# Fitting a helical minibinder to a PIN-family protein

The surface this binder covers is formed by two helices, their adjoining loops and an exposed patch of aromatic and aliphatic side chains, with charged residues on either side. It belongs to a putative toxin-antitoxin system toxin component of the PIN family from Meiothermus granaticius. The structures are computed, not measured, and so is every effect, which comes from comparing how a predictive model rates the interfaces.

Target sequence: MRAVLDTTVYVAAALTEGVSHRIVKAFIDEGFFTAIVSHDLLAEIRGVLLRPRFGFTQGPVDRYLTAIFFNAELHPDVPDPPSRCKDPDDDYLLALALEANADVVVSENWDLLEVSPLEGRIPVLKAGELLRLLREGGLEG

Starting binder, 67 residues: MASEKYWSDEKMEVLVRILKNNLEDVLEEAGSSKTREEVISELSEKVRSKFKNDPEGAEKIIELLKQ

Modelled complex:
């Protein structure tokens, strides 16, 4: 299974040991599924995690991003992504999922969830829904 | 699109900064248990493996990491 996880999933995984943390651990530590990333996605995760309210310094954030980068499938950014959701700042992620032929997009963002299935092809799931599918596929914990 | 098309010069700079900050964080945590050369060598092997289909791009990243 090949998935595009949005920034909210990666940020939540860094902050708490909940559903998003289990999902990100499943691909980084266990190789249980393939996460697809692009430069713009990595940059967005970095920009959010470095906001002062989270209290992270650059070292730990960039160590996390390095782990994501080396364990993920890297895909080029899609230029000039078409409008496909209410927030234009998320169009790049939907374009990434379509061009990379992802099986699923994962988000807690309602603006992304409401476009499911993306172009009639790619379901947009909440993190809890993905984790349930992974467990049905044999993921322990 | 050529194999180098993953990264513009600006995106390459951001990636190298991320990898350098990772390198420095690993060195700080390791203290005396690993040398800088060992950490760079380990990271370089990962970069080469990641960019198997673009060895010129891999060596460019590695060169920038050593600066």
């Amino acid at each position: 299974m090949r998935a595009v996880l949005d920034t909210t999933v990666y940020v939540a995984a860094a902050l708490t040991e909940g559903v998003s943390h289990r999902i990100v651990k499943a691909f980084i530590d266990e190789g249980f599924f393939t996460a697809i990333v692009s430069h713009d996605l990595l940059a967005e995760i970095r920009g959010v995690l470095l906001r002062p309210r989270f209290g992270f310094t650059q070292g730990p954030v960039d160590r996390y991003l390095t782990a994501i980068f080396f364990n993920a499938e890297l895909h080029p950014d899609v230029p000039d992504p078409p409008s496909r959701c209410k927030d234009p700042d998320d169009d790049y992620l939907l374009a990434l999922a379509l061009e990379a032929n992802a099986d699923v997009v994962v988000s807690e963002n309602w603006d992304l969830l409401e476009v499911s299935p993306l172009e009639g092809r790619i379901p947009v799931l909440k993190a809890g829904e993905l984790l349930r599918l992974l467990r049905e596929g044999g993921l322990e914990g | 699109m050529a194999s180098e098309k993953y990264w513009s010069d600006e995106k390459m700079e951001v990636l190298v900064r991320i990898l350098k900050n990772n390198l420095e964080d690993v060195l700080e945590e390791a203290g005396s248990s690993k040398t800088r050369e060992e950490v760079i060598s380990e990271l370089s092997e990962k970069v080469r493996s990641k960019f198997k289909n673009d060895p010129e791009g891999a060596e460019k990243i590695i060169e920038l990491l050593k600066q």

The binder's first helix runs from the target's Leu74–Asp77 loop, past His39 and Arg46, to Asp62 and Arg63. Its second helix and the following loop cover target Phe69 and Phe70. All mutations are in the binder, and each mutant is built on and compared with the incumbent, the best design so far.

## Along the first helix

With L15Y+E29K, predicted affinity falls sharply. Binder Leu15 lies against target Phe69, whereas the tyrosine reaches to His39 and Leu42 and hydrogen-bonds to the His39 backbone. At the helix's far end, Glu29's salt bridge to target Arg63 gives way to a lysine near a like charge. Either the lost hydrophobic contact or the repulsion could be responsible.

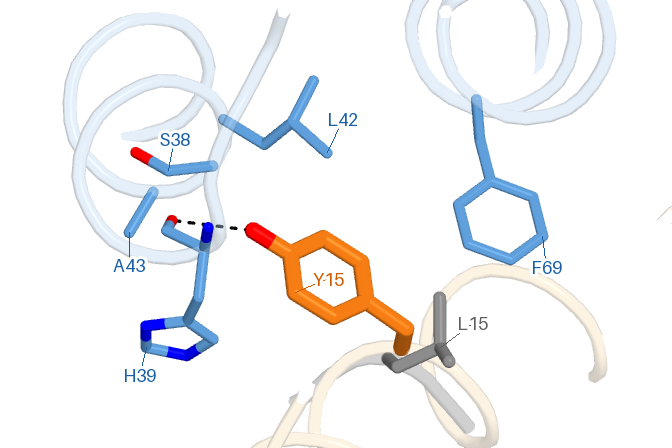
L15Y beside target His39, Leu42 and Phe69, with the old side chain in gray, the new one in orange and target residues in blue, as in all the close-ups. Here and below, any dashes link polar atoms that lie close in one sampled model; the text follows the consensus of the predictions, so the two can differ.

K11R is expected to reduce affinity greatly. Like the lysine, the arginine touches target His39 and forms salt bridges with Asp40 and Asp77, and it also rests against Asp77. Binder Tyr6 loses target His75, but the contacts do not explain so large a penalty.

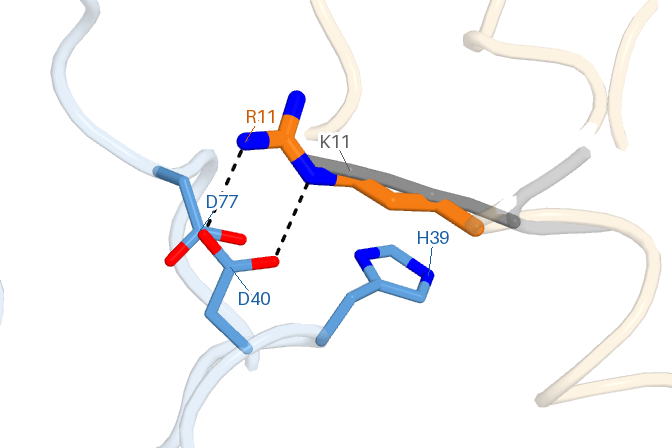
K11R with target His39, Asp40 and Asp77.

A2L+K5E is predicted to be tolerated, with no real gain. Neither position has a steady contact to begin with, and afterwards Glu5 only grazes target Pro76. Both seem too peripheral to matter much, and the starting design remains the incumbent.

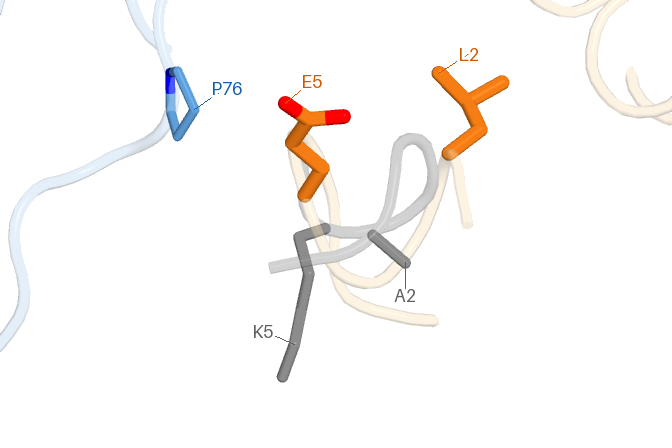
A2L+K5E near target Pro76.

Predicted affinity rises with N22A+D25Y, which becomes the incumbent. Binder Asn22 touches target Arg63 and Thr66, while the smaller alanine sits against Asp62 and Arg63. Tyr25 gives up the aspartate's salt bridge to Arg63 but covers Pro60 as well as Gly59 and Arg63. A closer, less polar fit against this helix may be the benefit, though the two contributions cannot be separated here. Binder Tyr6 again loses target His75, so that loss need not be harmful.

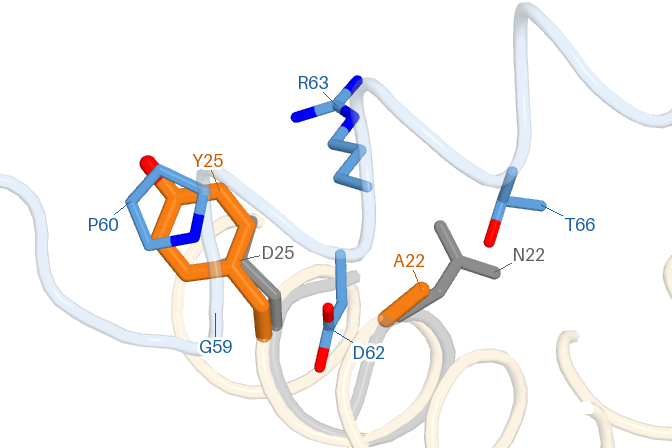
N22A+D25Y with target Gly59, Pro60, Asp62, Arg63 and Thr66.

## The aromatic patch and the middle of the interface

K50M+F51I is predicted to be severely damaging, and the model can no longer place the binder reliably. In the incumbent, Lys50 lies across target Phe69 and Phe70 and hydrogen-bonds to the backbone of Phe69 and Ala72, while Phe51 meets Phe69 and Leu74. Methionine cannot donate those bonds and isoleucine lacks the ring, so the pair may remove an anchor.

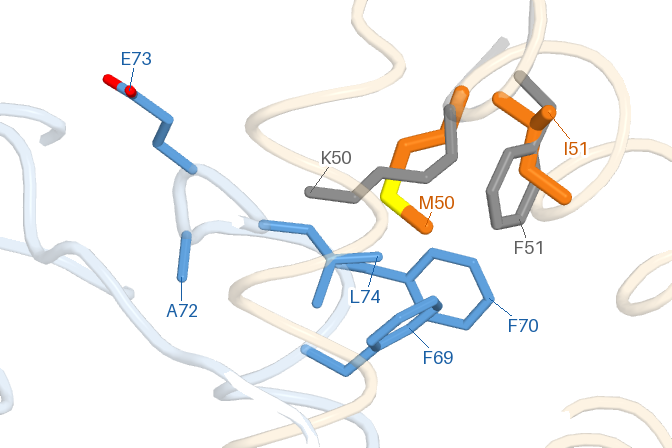
K50M+F51I overlaid on the incumbent's pose, with target Phe69, Phe70, Ala72 and Leu74.

I18L lowers predicted affinity steeply. Binder Ile18, midway along the first helix, fits among target Arg46, Asp62 and Leu65, and leucine keeps only Asp62 and Leu65. The two side chains are isomers, so the site probably cares about shape and where the chain branches.

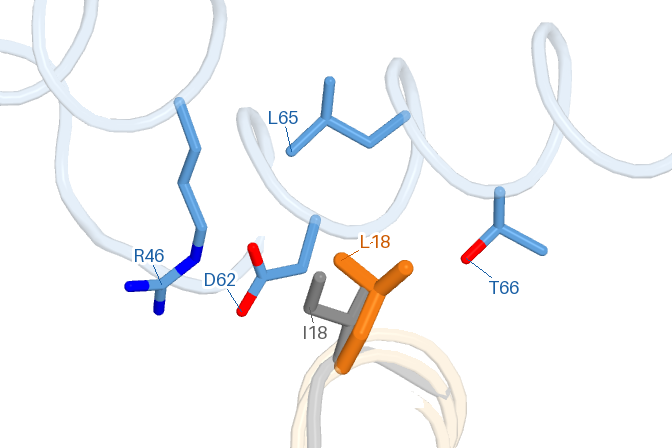
I18L among target Arg46, Asp62, Leu65 and Thr66.

V14F is expected to enhance affinity and is carried forward. The valine only brushes target His39, whereas the phenylalanine spreads over His39, Leu42, Ala43 and Arg46. The ring probably fills space that valine leaves open, burying nonpolar surface. Binder Ile18 lets go of target Arg46, and Tyr6 regains target His75.

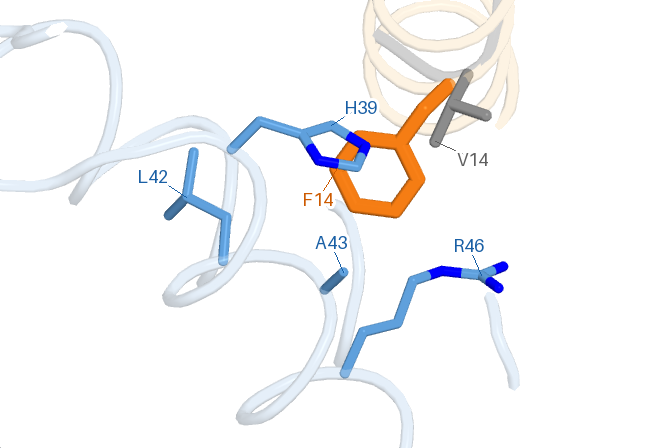
V14F against target His39, Leu42, Ala43 and Arg46.

On the binder's second helix, K46Y is predicted to be damaging. Lysine and tyrosine both lie against target Phe70, so the ring finds no new partner. The distant salt bridge between binder Glu29 and target Arg63 disappears, but the local contacts offer no clear cause.

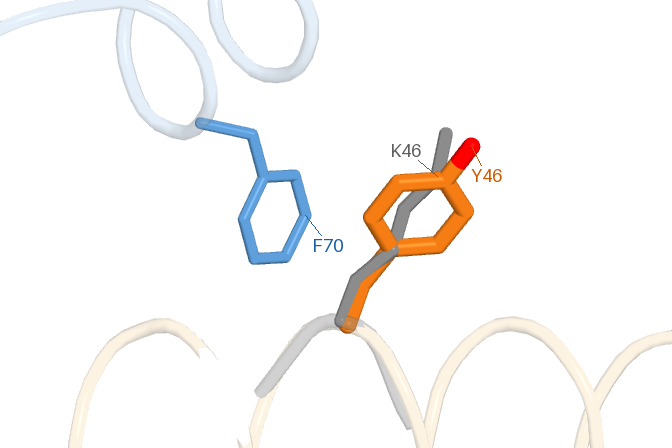
K46Y beside target Phe70.

## The loop edge and the flanks

Y6F+F51L leaves predicted affinity essentially unchanged and is not kept. Binder Tyr6 spans target Leu74, His75 and Pro76, while phenylalanine reaches only Pro76. Leu51 loses Phe51's contact with target Phe69 and scarcely reaches Leu74. Meanwhile binder Lys50 adds a hydrogen bond to the target's Phe70 backbone and a contact with Leu74, which may compensate. Evidently position 51 can do without a ring in this setting.

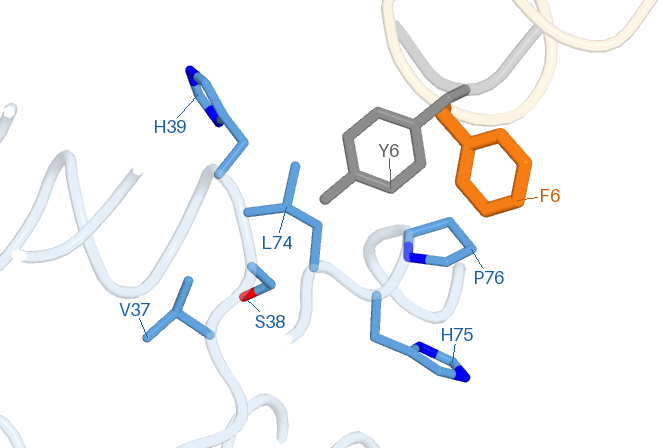
Y6F near target Leu74, His75 and Pro76.

For K11Y+N21Q, predicted affinity falls. Tyr11 rests on target Ser38 and His39 but cannot form the lysine's salt bridge to Asp77. Binder Asn21 hydrogen-bonds to target Gln58 and Asp62, and the longer glutamine keeps the Gln58 bond while merely touching Asp62. Either polar loss could contribute, and the same added Lys50 contacts as in the previous mutant do not make up the difference.

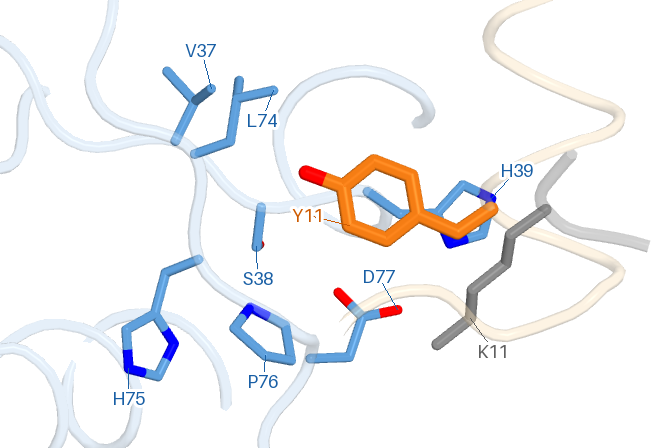
K11Y with target Ser38, His39 and Asp77.

Y25D+K46R is predicted to be neutral, and the incumbent stands. Asp25 keeps the tyrosine's contacts with target Gly59, Pro60 and Arg63 and restores the salt bridge to Arg63. The binder's new Arg46 lies on target Phe70 as the lysine does. Tyr25 thus seems dispensable, which hints that Ala22 matters in the earlier gain, although the accompanying arginine prevents a clean test.

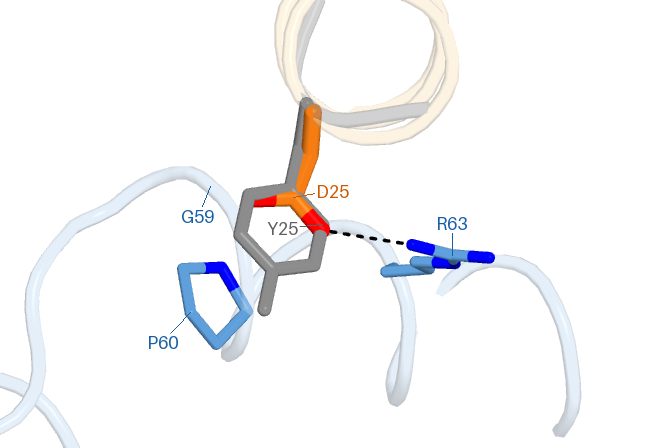
Y25D against target Gly59, Pro60 and Arg63.

K46M alone is predicted to be tolerated but brings no improvement. Methionine preserves the contact with target Phe70, so the positive charge appears unnecessary. Taken together, the substitutions at binder position 46 suggest that a long, flexible chain suits this spot better than a rigid ring.

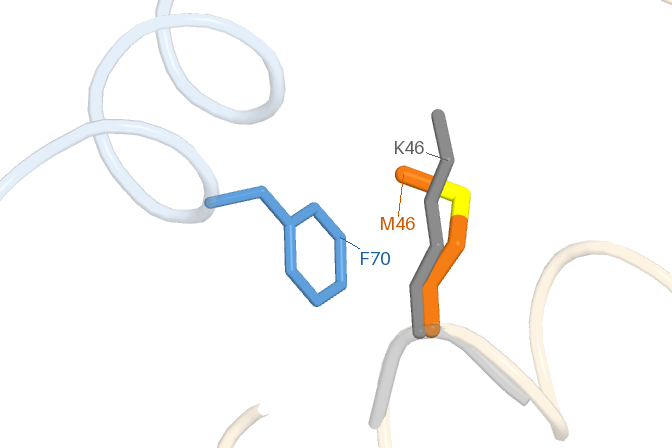
K46M beside target Phe70.

W7Y+A22M is expected to reduce affinity. Binder Trp7 contacts target Leu74, and the tyrosine touches both Leu74 and His39. Met22 adds target Thr66 to the alanine's contact with Arg63, while binder Tyr6 loses target His75. The new contacts do not account for the decline, though a smaller ring at 7 or crowding at 22 is plausible.

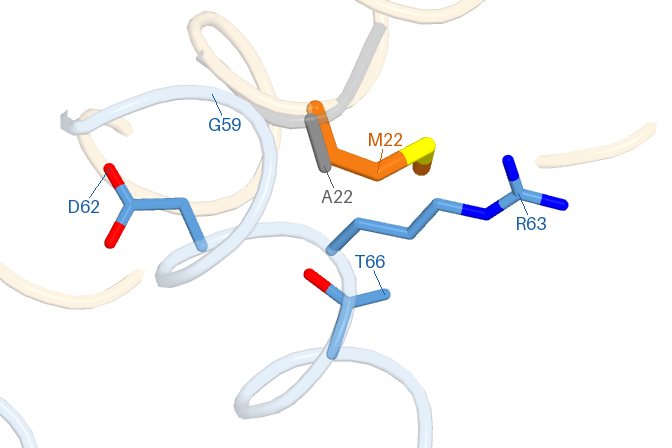
A22M with target Asp62, Arg63 and Thr66.

## The ends and center of the first helix, and their neighbors

M1N+V26I is predicted to be advantageous and becomes the incumbent. Residue 1 has no steady target contact in either form, and Ile26 leans on target Arg63 just as valine does. The visible changes lie elsewhere: binder Ser3 now touches target Leu74 and hydrogen-bonds to its backbone, and Tyr6 trades target His75 for a hydrogen bond to Asp77. Binder Lys11 loses its salt bridge to Asp77, and Leu19 its contact with target Thr66. The helix may settle better against the loop, but neither mutation can be credited alone.

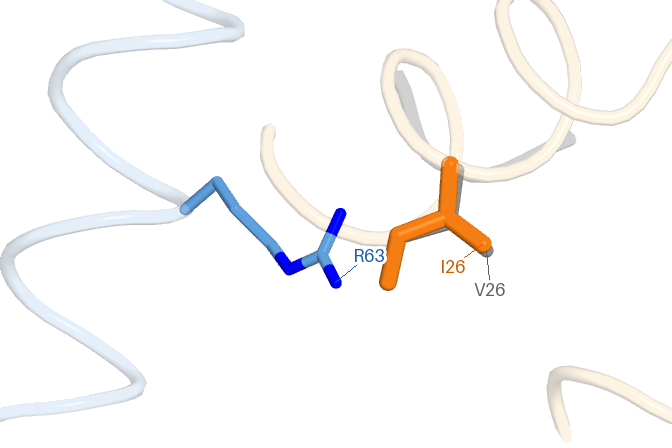
V26I beside target Arg63.

F14Y+F51N brings a large drop in predicted affinity. Tyr14 retains target His39 and Ala43 but loses Leu42 and Arg46, perhaps because its hydroxyl is hard to accommodate. Asn51 leaves target Phe69 for Leu74 and hydrogen-bonds to its backbone, while the bonds that binder Ser3 and Tyr6 make to that loop vanish. Both mutations add polarity at hydrophobic contacts, and either could be at fault.

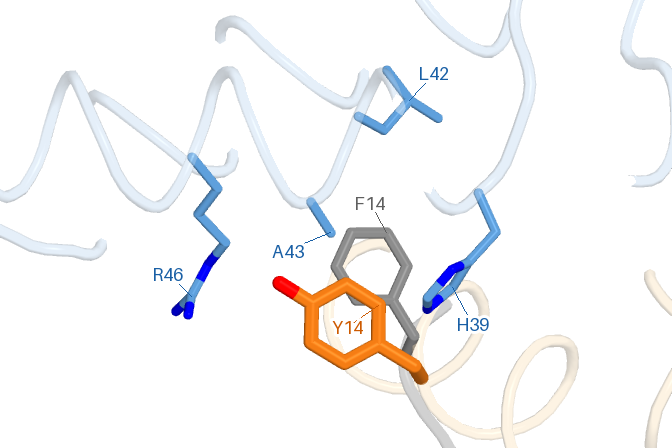
F14Y against target His39, Leu42, Ala43 and Arg46.

Predicted affinity also falls with I18L+K52R. Binder residue 52 stays clear of the target, and Leu18 touches target Asp62 and Leu65 just as Ile18 now does. Farther off, binder Trp7 loses target Ser38 and Leu42, and Tyr6 loses its bond to Asp77. This second setback with leucine fits a preference for isoleucine's shape, and suggests that losing target Arg46 is not the whole explanation for the first.

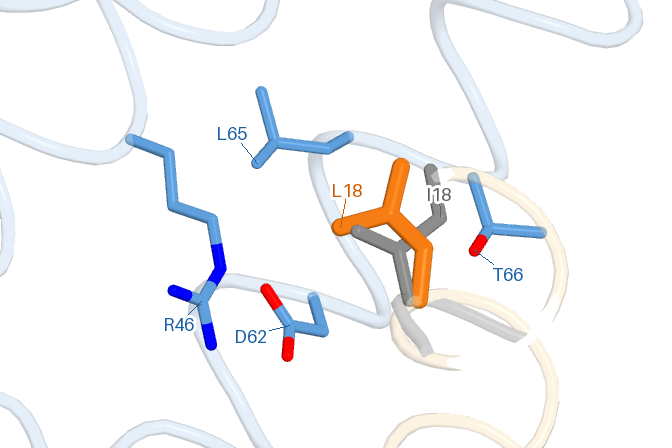
I18L with target Asp62 and Leu65, and Arg46 nearby.

S3L+R17Y is expected to weaken binding. Position 17 looks improved, since an arginine close to the like-charged target Arg46 becomes a tyrosine that lies against it and hydrogen-bonds to Gln58. Leu3, however, loses the serine's hold on target Leu74, and binder Tyr6 comes away from Asp77. Loosening the helix's start may outweigh any benefit from Tyr17, which is not tested alone.

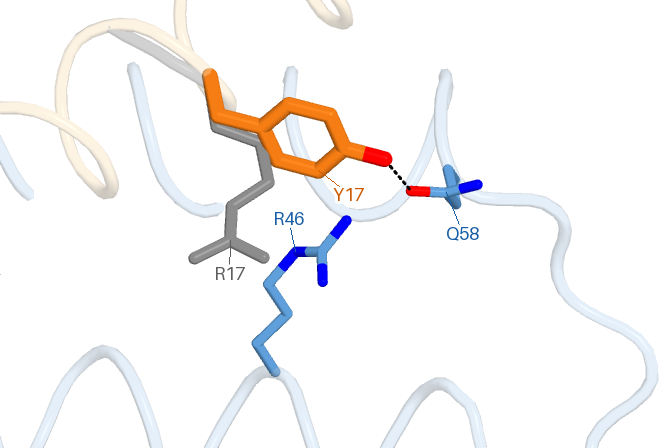
R17Y with target Arg46 and Gln58.

W7Y+K50I is predicted to be strongly damaging. In the incumbent, Trp7 reaches target Ser38, His39, Leu42, Phe69 and Leu74, whereas the tyrosine makes no lasting contact. Ile50 still touches target Phe69, Phe70 and Leu74 but lacks the lysine's hydrogen bonds to the backbone of Phe69, Phe70 and Ala72. Binder Ser3 and Tyr6 also lose their bonds to the loop. Both mutations remove plausible anchors, so the cost cannot be divided between them.

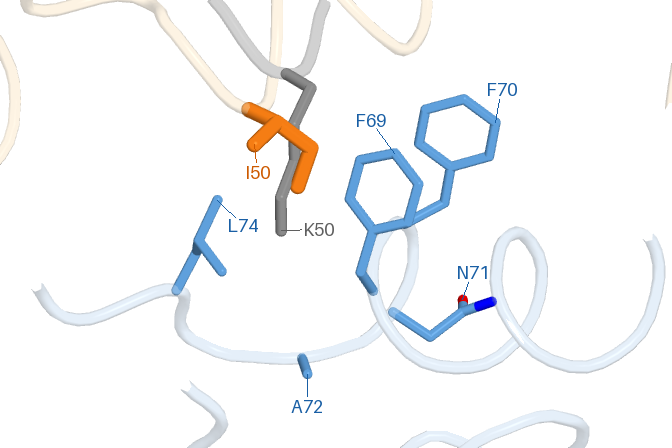
K50I with target Phe69, Phe70, Ala72 and Leu74.

## What the target wants

The best design overall carries M1N+V14F+N22A+D25Y+V26I. Its interface is modelled with confidence, and its predicted affinity is far above that of the start.

Final binder: NASEKYWSDEKMEFLVRILKNALEYILEEAGSSKTREEVISELSEKVRSKFKNDPEGAEKIIELLKQ

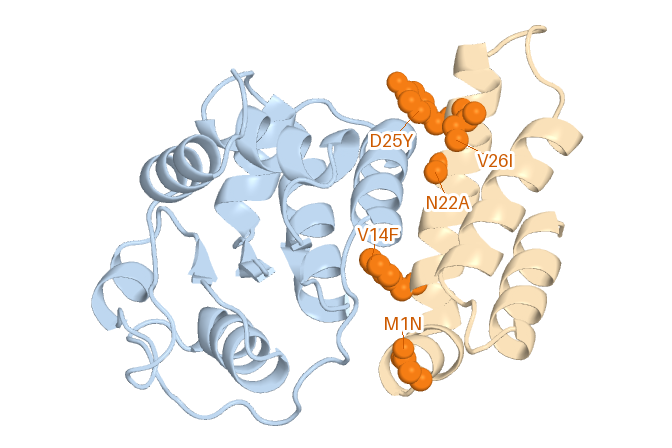
The final complex, with the target in pale blue, the binder in pale orange and the side chains that differ from the start as orange spheres.

The predictions favor a hydrophobic center on the first helix. Phenylalanine at binder position 14, over target His39, Leu42, Ala43 and Arg46, is the only gain traced to a single mutation. Beside it, isoleucine is preferred to leucine at 18, and lysine to arginine at 11.

At the aromatic patch and adjoining loop, the predictions favor keeping binder Trp7 and Leu15 for hydrophobic contact, and Lys50, whose chain covers target Phe69 and Phe70 while its amine bonds to the backbone. Binder Ser3 supplies another backbone bond, at target Leu74, and Asn21 bonds to target Gln58 and Asp62. The evidence for all of these comes from paired mutations.

Against target Arg63, the favored design has a small residue at 22 and an aliphatic one at 26, while 25 appears to accept tyrosine or aspartate. Binder position 46 takes lysine, arginine or methionine against target Phe70, but tyrosine is disfavored. More tentatively, the predictions argue against added polarity at 14 or 51 and a positive charge at 29. They also warn against trusting conservative substitutions, since some of the largest predicted losses here come from the smallest chemical changes.